# Side-chain swaps in a minibinder against ModA

Target, the tungstate/molybdate/chromate-binding protein ModA: MTTRLPQLLLALLASAVSLAASADEVQVAVAANFTAPIQAIAKEFEKDTGHRLVAAYGATGQFYTQIKNGAPFQVFLSADDSTPAKLEQEGEVVPGSRFTYAIGTLALWSPKAGYVDAEGEVLKSGSFRHLSIANPKTAPYGLAATQAMDKLGLAATLGPKLVEGQNISQAYQFVSSGNAELGFVALSQIYKDGKVATGSAWIVPTELHDPIRQDAVILNKGKDNAAAKALVDYLKGAKAAALIKSYGYEL

Starting binder, 67 residues in three helices: LDIDALLKDPKFRAKYKALVQKQFESFKKIAREGQKKPDLTPEEYGKKFLESEQEFFQEIYDYLESQ

Folding the sequences together gives this model.
């Protein structure tokens, strides 16, 4: 009488070992405007895939220089399309991985209720001492702010009042801390589910600046990381799209 | 501070690449500590990463001063 139960248990154990598949980390450089959305996405991404997203936040231009100098990021979520396109041209990305994950929205914001009117007239007639922007050379939201001020004919008037943050997170902090009465920020920093959470804002009309097309790439260090591909696929999915739109992005 | 101009010097470039690796490890530490504290707001995260960036630039300034 031959028992097959021990052979079935060994086969099940071998299958269980095979099913102990990798849950990987993915190292992501994230443009600072996308801090809140990626935190929400990272939570749902880990629940759905078992993969952990390890994010760093900063200005797009600074990440470009770091990546070119050996920073081992695996995915880059830029605040523009031109920087990922440049990395692609320079052979720093997985070919074909570049896509637009969000279209950003610029806002003028103050934590004070009623300080920023819905038409942005405070820029023309307001008596404020300091106006915050992100560095236009390294932060695409800072570039968009300078474009908006130029199109309004306000660059000369507002120039002496500017307080410049190194990225959009610092630009926001100057306003939230009271170091500037108002500032140009990403809408995502102040907006959730159809409304500005606190204070007052003007959503800057899109005709006042070039589109803020935010592109993502898989970097060469991420080419063999299943979590990097899974993250890019997740960002294209309906759950990520709903989260991104809830922070005031277009798709 | 003109990082692009300084990077033309091979000695500075070697130091800069070492500092980039150090900053990457700092970023990983901040992210992992934040995973242990799920109540961190986007503003609190932004502040931690800004502080790490300020340390990175301070190390660059300290290096240049020592030359």
């Amino acid at each position: 009488m031959t028992t097959r139960l021990p052979q079935l248990l060994l086969a099940l154990l071998a299958s269980a070992v095979s099913l102990a598949a990798s849950a990987d980390e993915v190292q992501v450089a994230v443009a600072a405007n996308f801090t809140a959305p990626i935190q929400a996405i990272a939570k749902e991404f880990e629940k759905d895939t078992g993969h952990r997203l390890v994010a760093a936040y900063g200005a797009t231009g600074q990440f470009y220089t770091q990546i070119k100098n050996g920073a081992p990021f695996q995915v880059f979520l830029s605040a523009d399309d031109s920087t990922p396109a440049k990395l692609e041209q320079e052979g720093e990305v997985v070919p074909g991985s570049r896509f637009t994950y969000a279209i950003g929205t610029l806002a003028l914001w103050s934590p004070k209720a009623g300080y920023v009117d819905a038409e942005g007239e405070v820029l023309k007639s307001g008596s404020f001492r300091h106006l915050s922007i992100a560095n236009p050379k390294t932060a695409p939201y800072g570039l968009a702010a300078t474009q908006a001020m130029d199109k309004l004919g306000l660059a000369a008037t507002l120039g002496p009042k500017l307080v410049e943050g190194q990225n959009i997170s610092q630009a926001y902090q100057f306003v939230s801390s009271g170091n500037a009465e108002l500032g140009f920020v990403a809408l995502s920093q102040i907006y959730k589910d159809g409304k500005v959470a606190t204070g007052s804002a003007w959503i800057v009309p899109t005709e006042l600046h070039d589109p803020i097309r935010q592109d993502a790439v898989i970097l060469n260090k991420g080419k063999d990381n299943a979590a990097a591909k899974a993250l890019v696929d997740y960002l294209k999915g309906a759950k990520a799209a709903a989260l991104i739109k809830s922070y005031g992005y277009e798709l | 501070l003109d990082i692009d101009a300084l990077l033309k010097d091979p000695k500075f470039r070697a130091k800069y690449k070492a500092l980039v690796q150090k900053q990457f490890e700092s970023f990983k530490k901040i992210a992992r500590e934040g995973q242990k504290k799920p109540d961190l707001t986007p503003e609190e995260y932004g502040k931690k990463f800004l502080e790490s960036e300020q340390e990175f630039f301070q190390e660059i300034y300290d290096y240049l001063e020592s030359q």

In the starting model, binder helices 2 and 3 lay across the target's strand residues A56 and Y57 and its N69–F73 loop. Polar target side chains, including Q62, Q66 and Q170, bordered this partly hydrophobic surface. All structures and binding outcomes here were computed, and none was measured. Each trial modified the baseline, meaning the best design up to that point.

Trial 1. With L7M, V20I, T41S and K47Q introduced, the predicted verdict was impaired binding. I20 added contact with target N69, and Q47 hydrogen-bonded to target Q173. However, M7 only grazed N69, where leucine had rested, and binder K17 lost its contact there. Disturbed packing around N69 may have outweighed the gains, and the set was dropped.

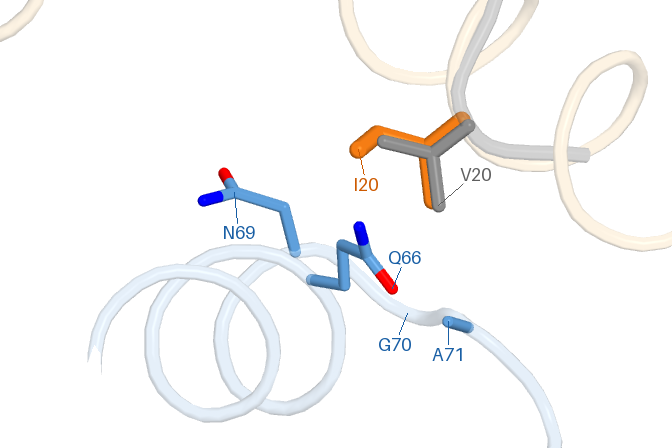
V20I beside target Q66, N69 and A71, with the old side chain gray, the new one orange and target residues blue. Here and below, any dashes link polar atoms that lie close in one sampled model; the text counts only contacts that most of the models share.

Trial 2. As a result of L50N, predicted affinity rose. The leucine on helix 3 had leaned against target Q170, whereas asparagine hydrogen-bonded to target N167 and Q173. A small amide that both donates and accepts hydrogen bonds probably suited this polar patch better than a hydrocarbon did. L50N entered the baseline.

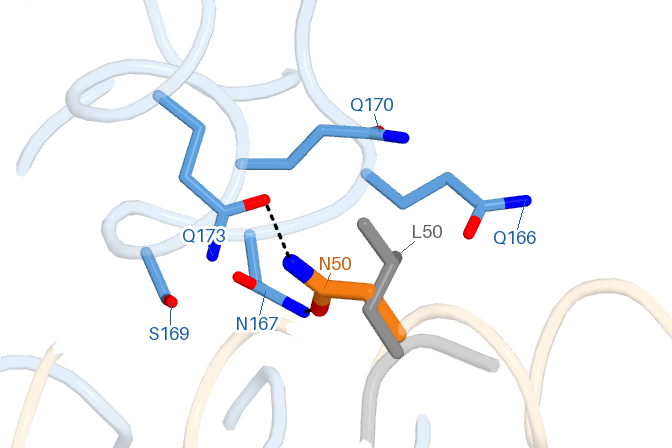
L50N among target N167, Q170 and Q173.

Trial 3. The F24N variant was predicted to bind far less strongly than the baseline. F24, on helix 2, had nestled against target Q27, P72 and F73, and without it the binder could not be placed reliably. Asparagine was probably too small and polar to cover the proline and phenylalanine rings. F24 stayed.

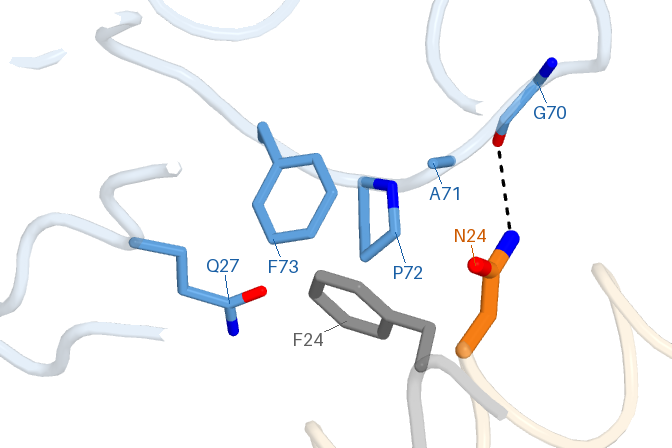
F24N near target Q27, P72 and F73.

Trial 4. When I3N, K17L, Q35D and F49V went in, computed binding was severely impaired. No dependable pose emerged. F49 had covered target A56 and Y57, and K17 had met target N69, while I3 and Q35 made only glancing contacts. Shrinking the ring to valine was a plausible cause, though it was not tested alone. The baseline stood.

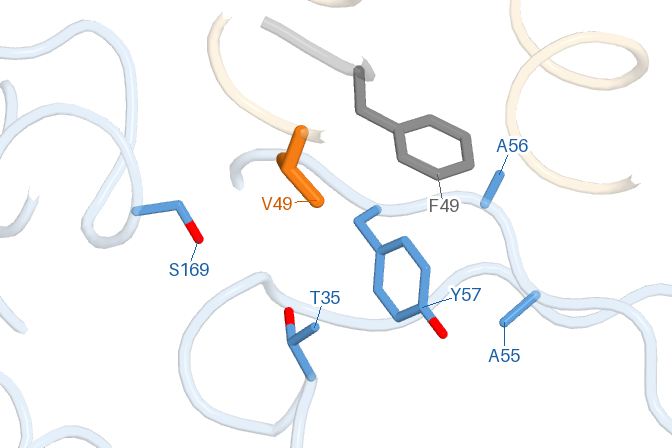
F49V beside target A56 and Y57.

Trial 5. E53W brought a gain in predicted affinity. In the baseline, this helix 3 glutamate had only brushed target Q62, Q166 and N167. Tryptophan lay against target G58, Q62, F63 and Q66 and hydrogen-bonded to the backbone of Y57. The indole seemed to fill underused space while supplying a donor for the backbone. W53 was carried forward.

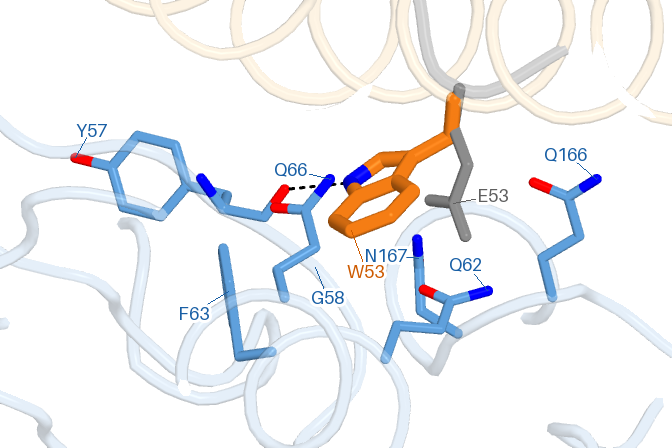
E53W among target Y57, G58, Q62, F63 and Q66.

Trial 6. The variant carrying L7F, A31L, Q35L and N50S was modelled as binding far more weakly. Its placement was uncertain, so only the old contacts offered clues. N50 had hydrogen-bonded to target N167, S169 and Q173, and Q35 to the backbone of target L53. Serine may have fallen short, and a leucine side chain cannot form such bonds. Extra bulk at binder positions 7 and 31, near target N69 and V54 respectively, might also have interfered. None was kept.

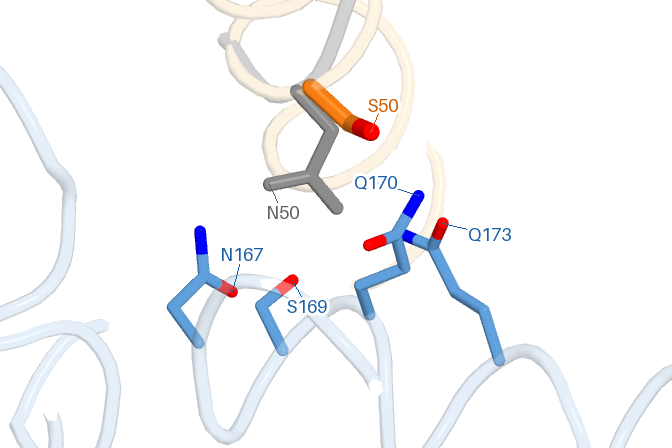
N50S near target N167, S169 and Q173, with the variant laid onto the earlier design's pose.

Trial 7. With Q23D, F27L, N50K and W53D introduced, the prediction was a large impairment. The binder adopted a different pose, in which D23 and D53 formed salt bridges with target R129. L27 skimmed target H130 and N179 instead of covering A56 and F73, and K50 found no steady partner. Removing two rings and two hydrogen-bonding amides probably undermined the original fit. The set was discarded.

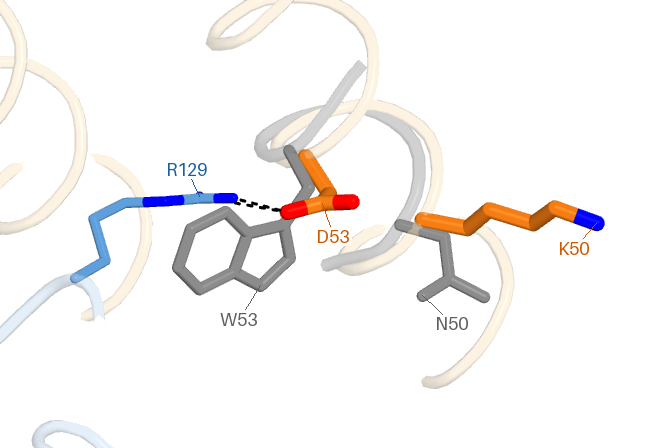
W53D and N50K with target R129, the old binder laid onto the variant's pose.

Trial 8. Following Q21K, F49M, N50P and Q58R, predicted affinity fell. M49 preserved contact with target A56 and Y57, and position 58 remained unengaged, but K21 lost the bond to the backbone of target G70. P50 gave up the asparagine's hydrogen bonds and may have strained helix 3. Elsewhere, binder F27 reached target F63, while binder E43 left target Y172. The baseline was retained.

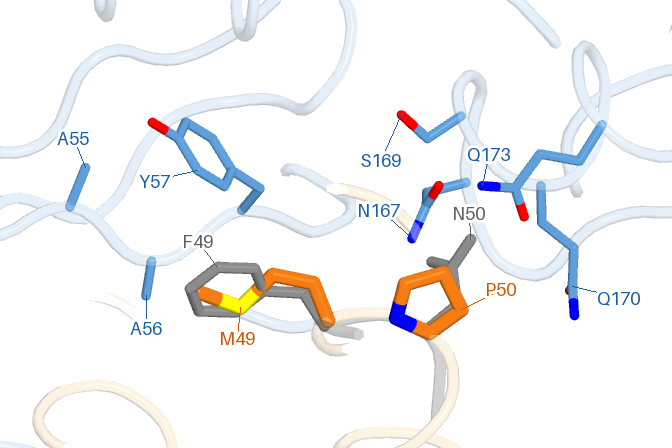
F49M and N50P facing target A56, Y57, N167 and Q173.

Trial 9. The variant with K17R, Q35H, Y45I and K47A was predicted to bind more strongly than the baseline. H35 stayed against target R52 and traded a backbone bond with target L53 for hydrogen bonds to E46 and R52. R17 still met target N69, I45 kept target Y57 but released Q39, and A47 largely withdrew from target Q173. No single swap could be credited, and all four were carried forward.

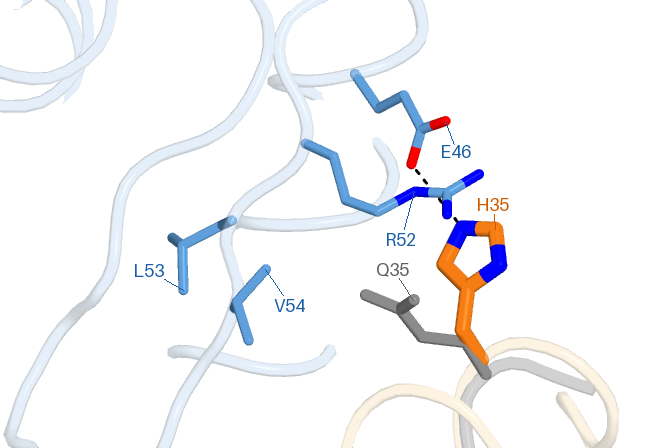
Q35H beside target E46, R52 and L53.

Trial 10. Once F27H, K28N, H35N and P42L were introduced, the computed verdict was weaker binding. H27 held target A56 but lost F73, and N35 bonded to the target's L53 backbone in place of E46 and R52. N28 shifted from target Q27 to V54, which binder A31 also reached, and L42 added target T35. The more polar ring at position 27 may have cost more than these additions returned. The swaps were set aside.

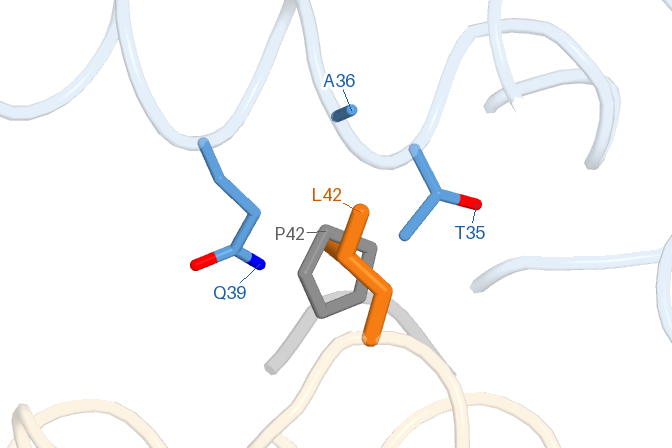
P42L near target T35, A36 and Q39.

Trial 11. As a result of L7F, Q21M, P42R and N50Y, much predicted affinity was lost. Y50 touched target Q166 and bonded to Q170, but the bonds to N167, S169 and Q173 disappeared, suggesting that tyrosine was too large for that arrangement. F7 loosened the contact with target N69, M21 exchanged the target G70 bond for contact with P72, and R42 remained on target A36. The baseline held.

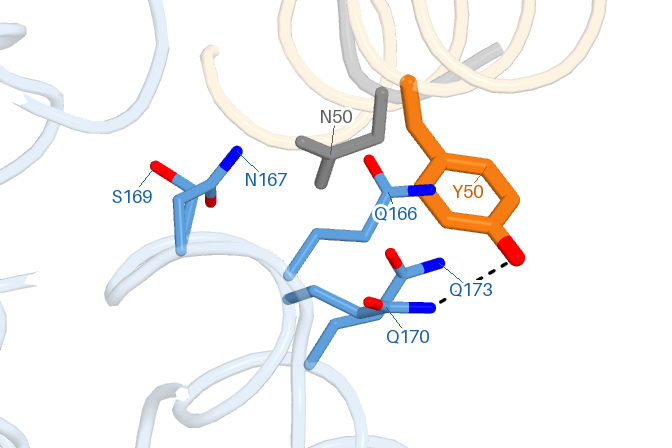
N50Y among target Q166, N167, S169, Q170 and Q173.

Trial 12. The H35I variant was predicted to bind about as strongly as the baseline. Isoleucine still rested on target R52 but made no hydrogen bonds to it or to E46. Those bonds apparently added little, perhaps because water competes for such charged partners. This cautioned against crediting them for the gain in trial 9. H35 stayed.

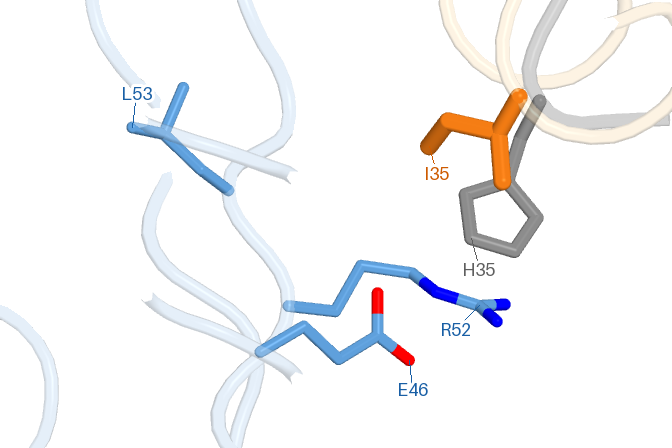
H35I beside target E46 and R52.

Trial 13. With Q21M alone, the predicted verdict was essentially no change. A hydrogen bond to the backbone of target G70 gave way to nonpolar contact with P72, possibly an even trade. This suggested that the loss in trial 11 arose from the other swaps or from their combination. Q21 was retained.

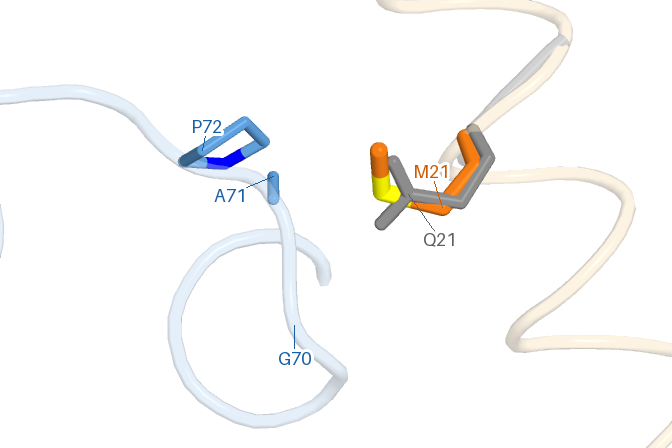
Q21M next to target G70, A71 and P72.

Trial 14. After Y16R, F27N, E43P and N50H, computed affinity dropped sharply. No trustworthy bound arrangement was found. The swaps replaced the residues that had met target T65 and N69 (Y16), A56 and F73 (F27), Y172 (E43) and the N167 patch (N50). Losing aromatic cover along with the asparagine's bonds was a likely explanation, but the effects could not be separated. All four were dropped.

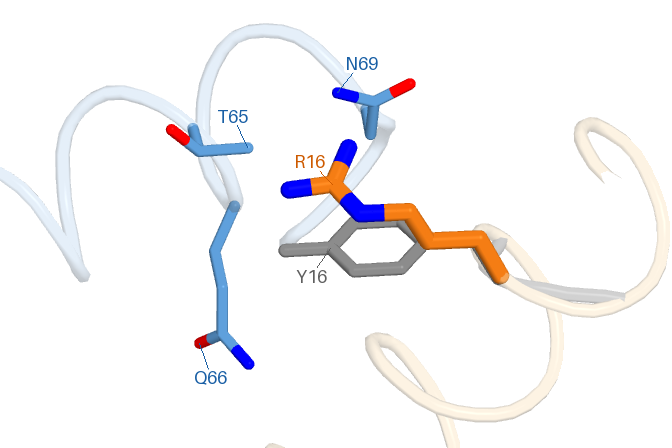
Y16R near target T65, Q66 and N69, with the variant laid onto the earlier design's pose.

Trial 15. The R17M variant was expected to bind about as well as the baseline. Methionine lay against target N69, as arginine and lysine had before it, so this contact did not appear to need a positive charge. R17 remained.

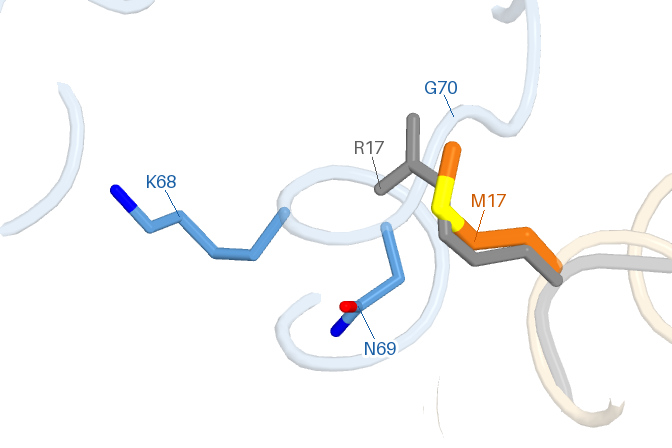
R17M beside target K68, N69 and G70.

The best design overall came from trial 9 and carried K17R, Q35H, Y45I, K47A, L50N and E53W. It was predicted to bind far better than the starting binder, with a confidently modelled interface.

Final binder: LDIDALLKDPKFRAKYRALVQKQFESFKKIAREGHKKPDLTPEEIGAKFNESWQEFFQEIYDYLESQ

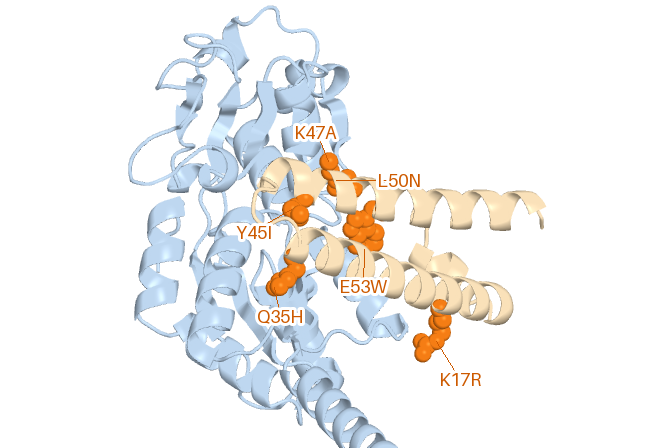
The final complex, with the target pale blue, the binder pale orange and side chains that differ from the start as orange spheres.

The predictions favored an aromatic binder face with a small polar residue alongside. Single swaps supported phenylalanine at position 24 against target P72 and F73, tryptophan at 53 between target Y57 and F63, and asparagine at 50 bonding to target N167, S169 and Q173. Binder F27 and F49, both over target A56, also looked worth preserving, although that evidence came only from combined swaps. The same caveat applied to binder L7, Y16 and V20 near target T65–A71.

Binder positions 17, 21 and 35 were more forgiving, each accepting a hydrophobic replacement that maintained contact. The predictions argued against trading the central rings for small or polar side chains. Every set that put serine, lysine, proline, tyrosine or histidine at position 50 also fared worse, and new contacts elsewhere did not rescue designs that disturbed this core.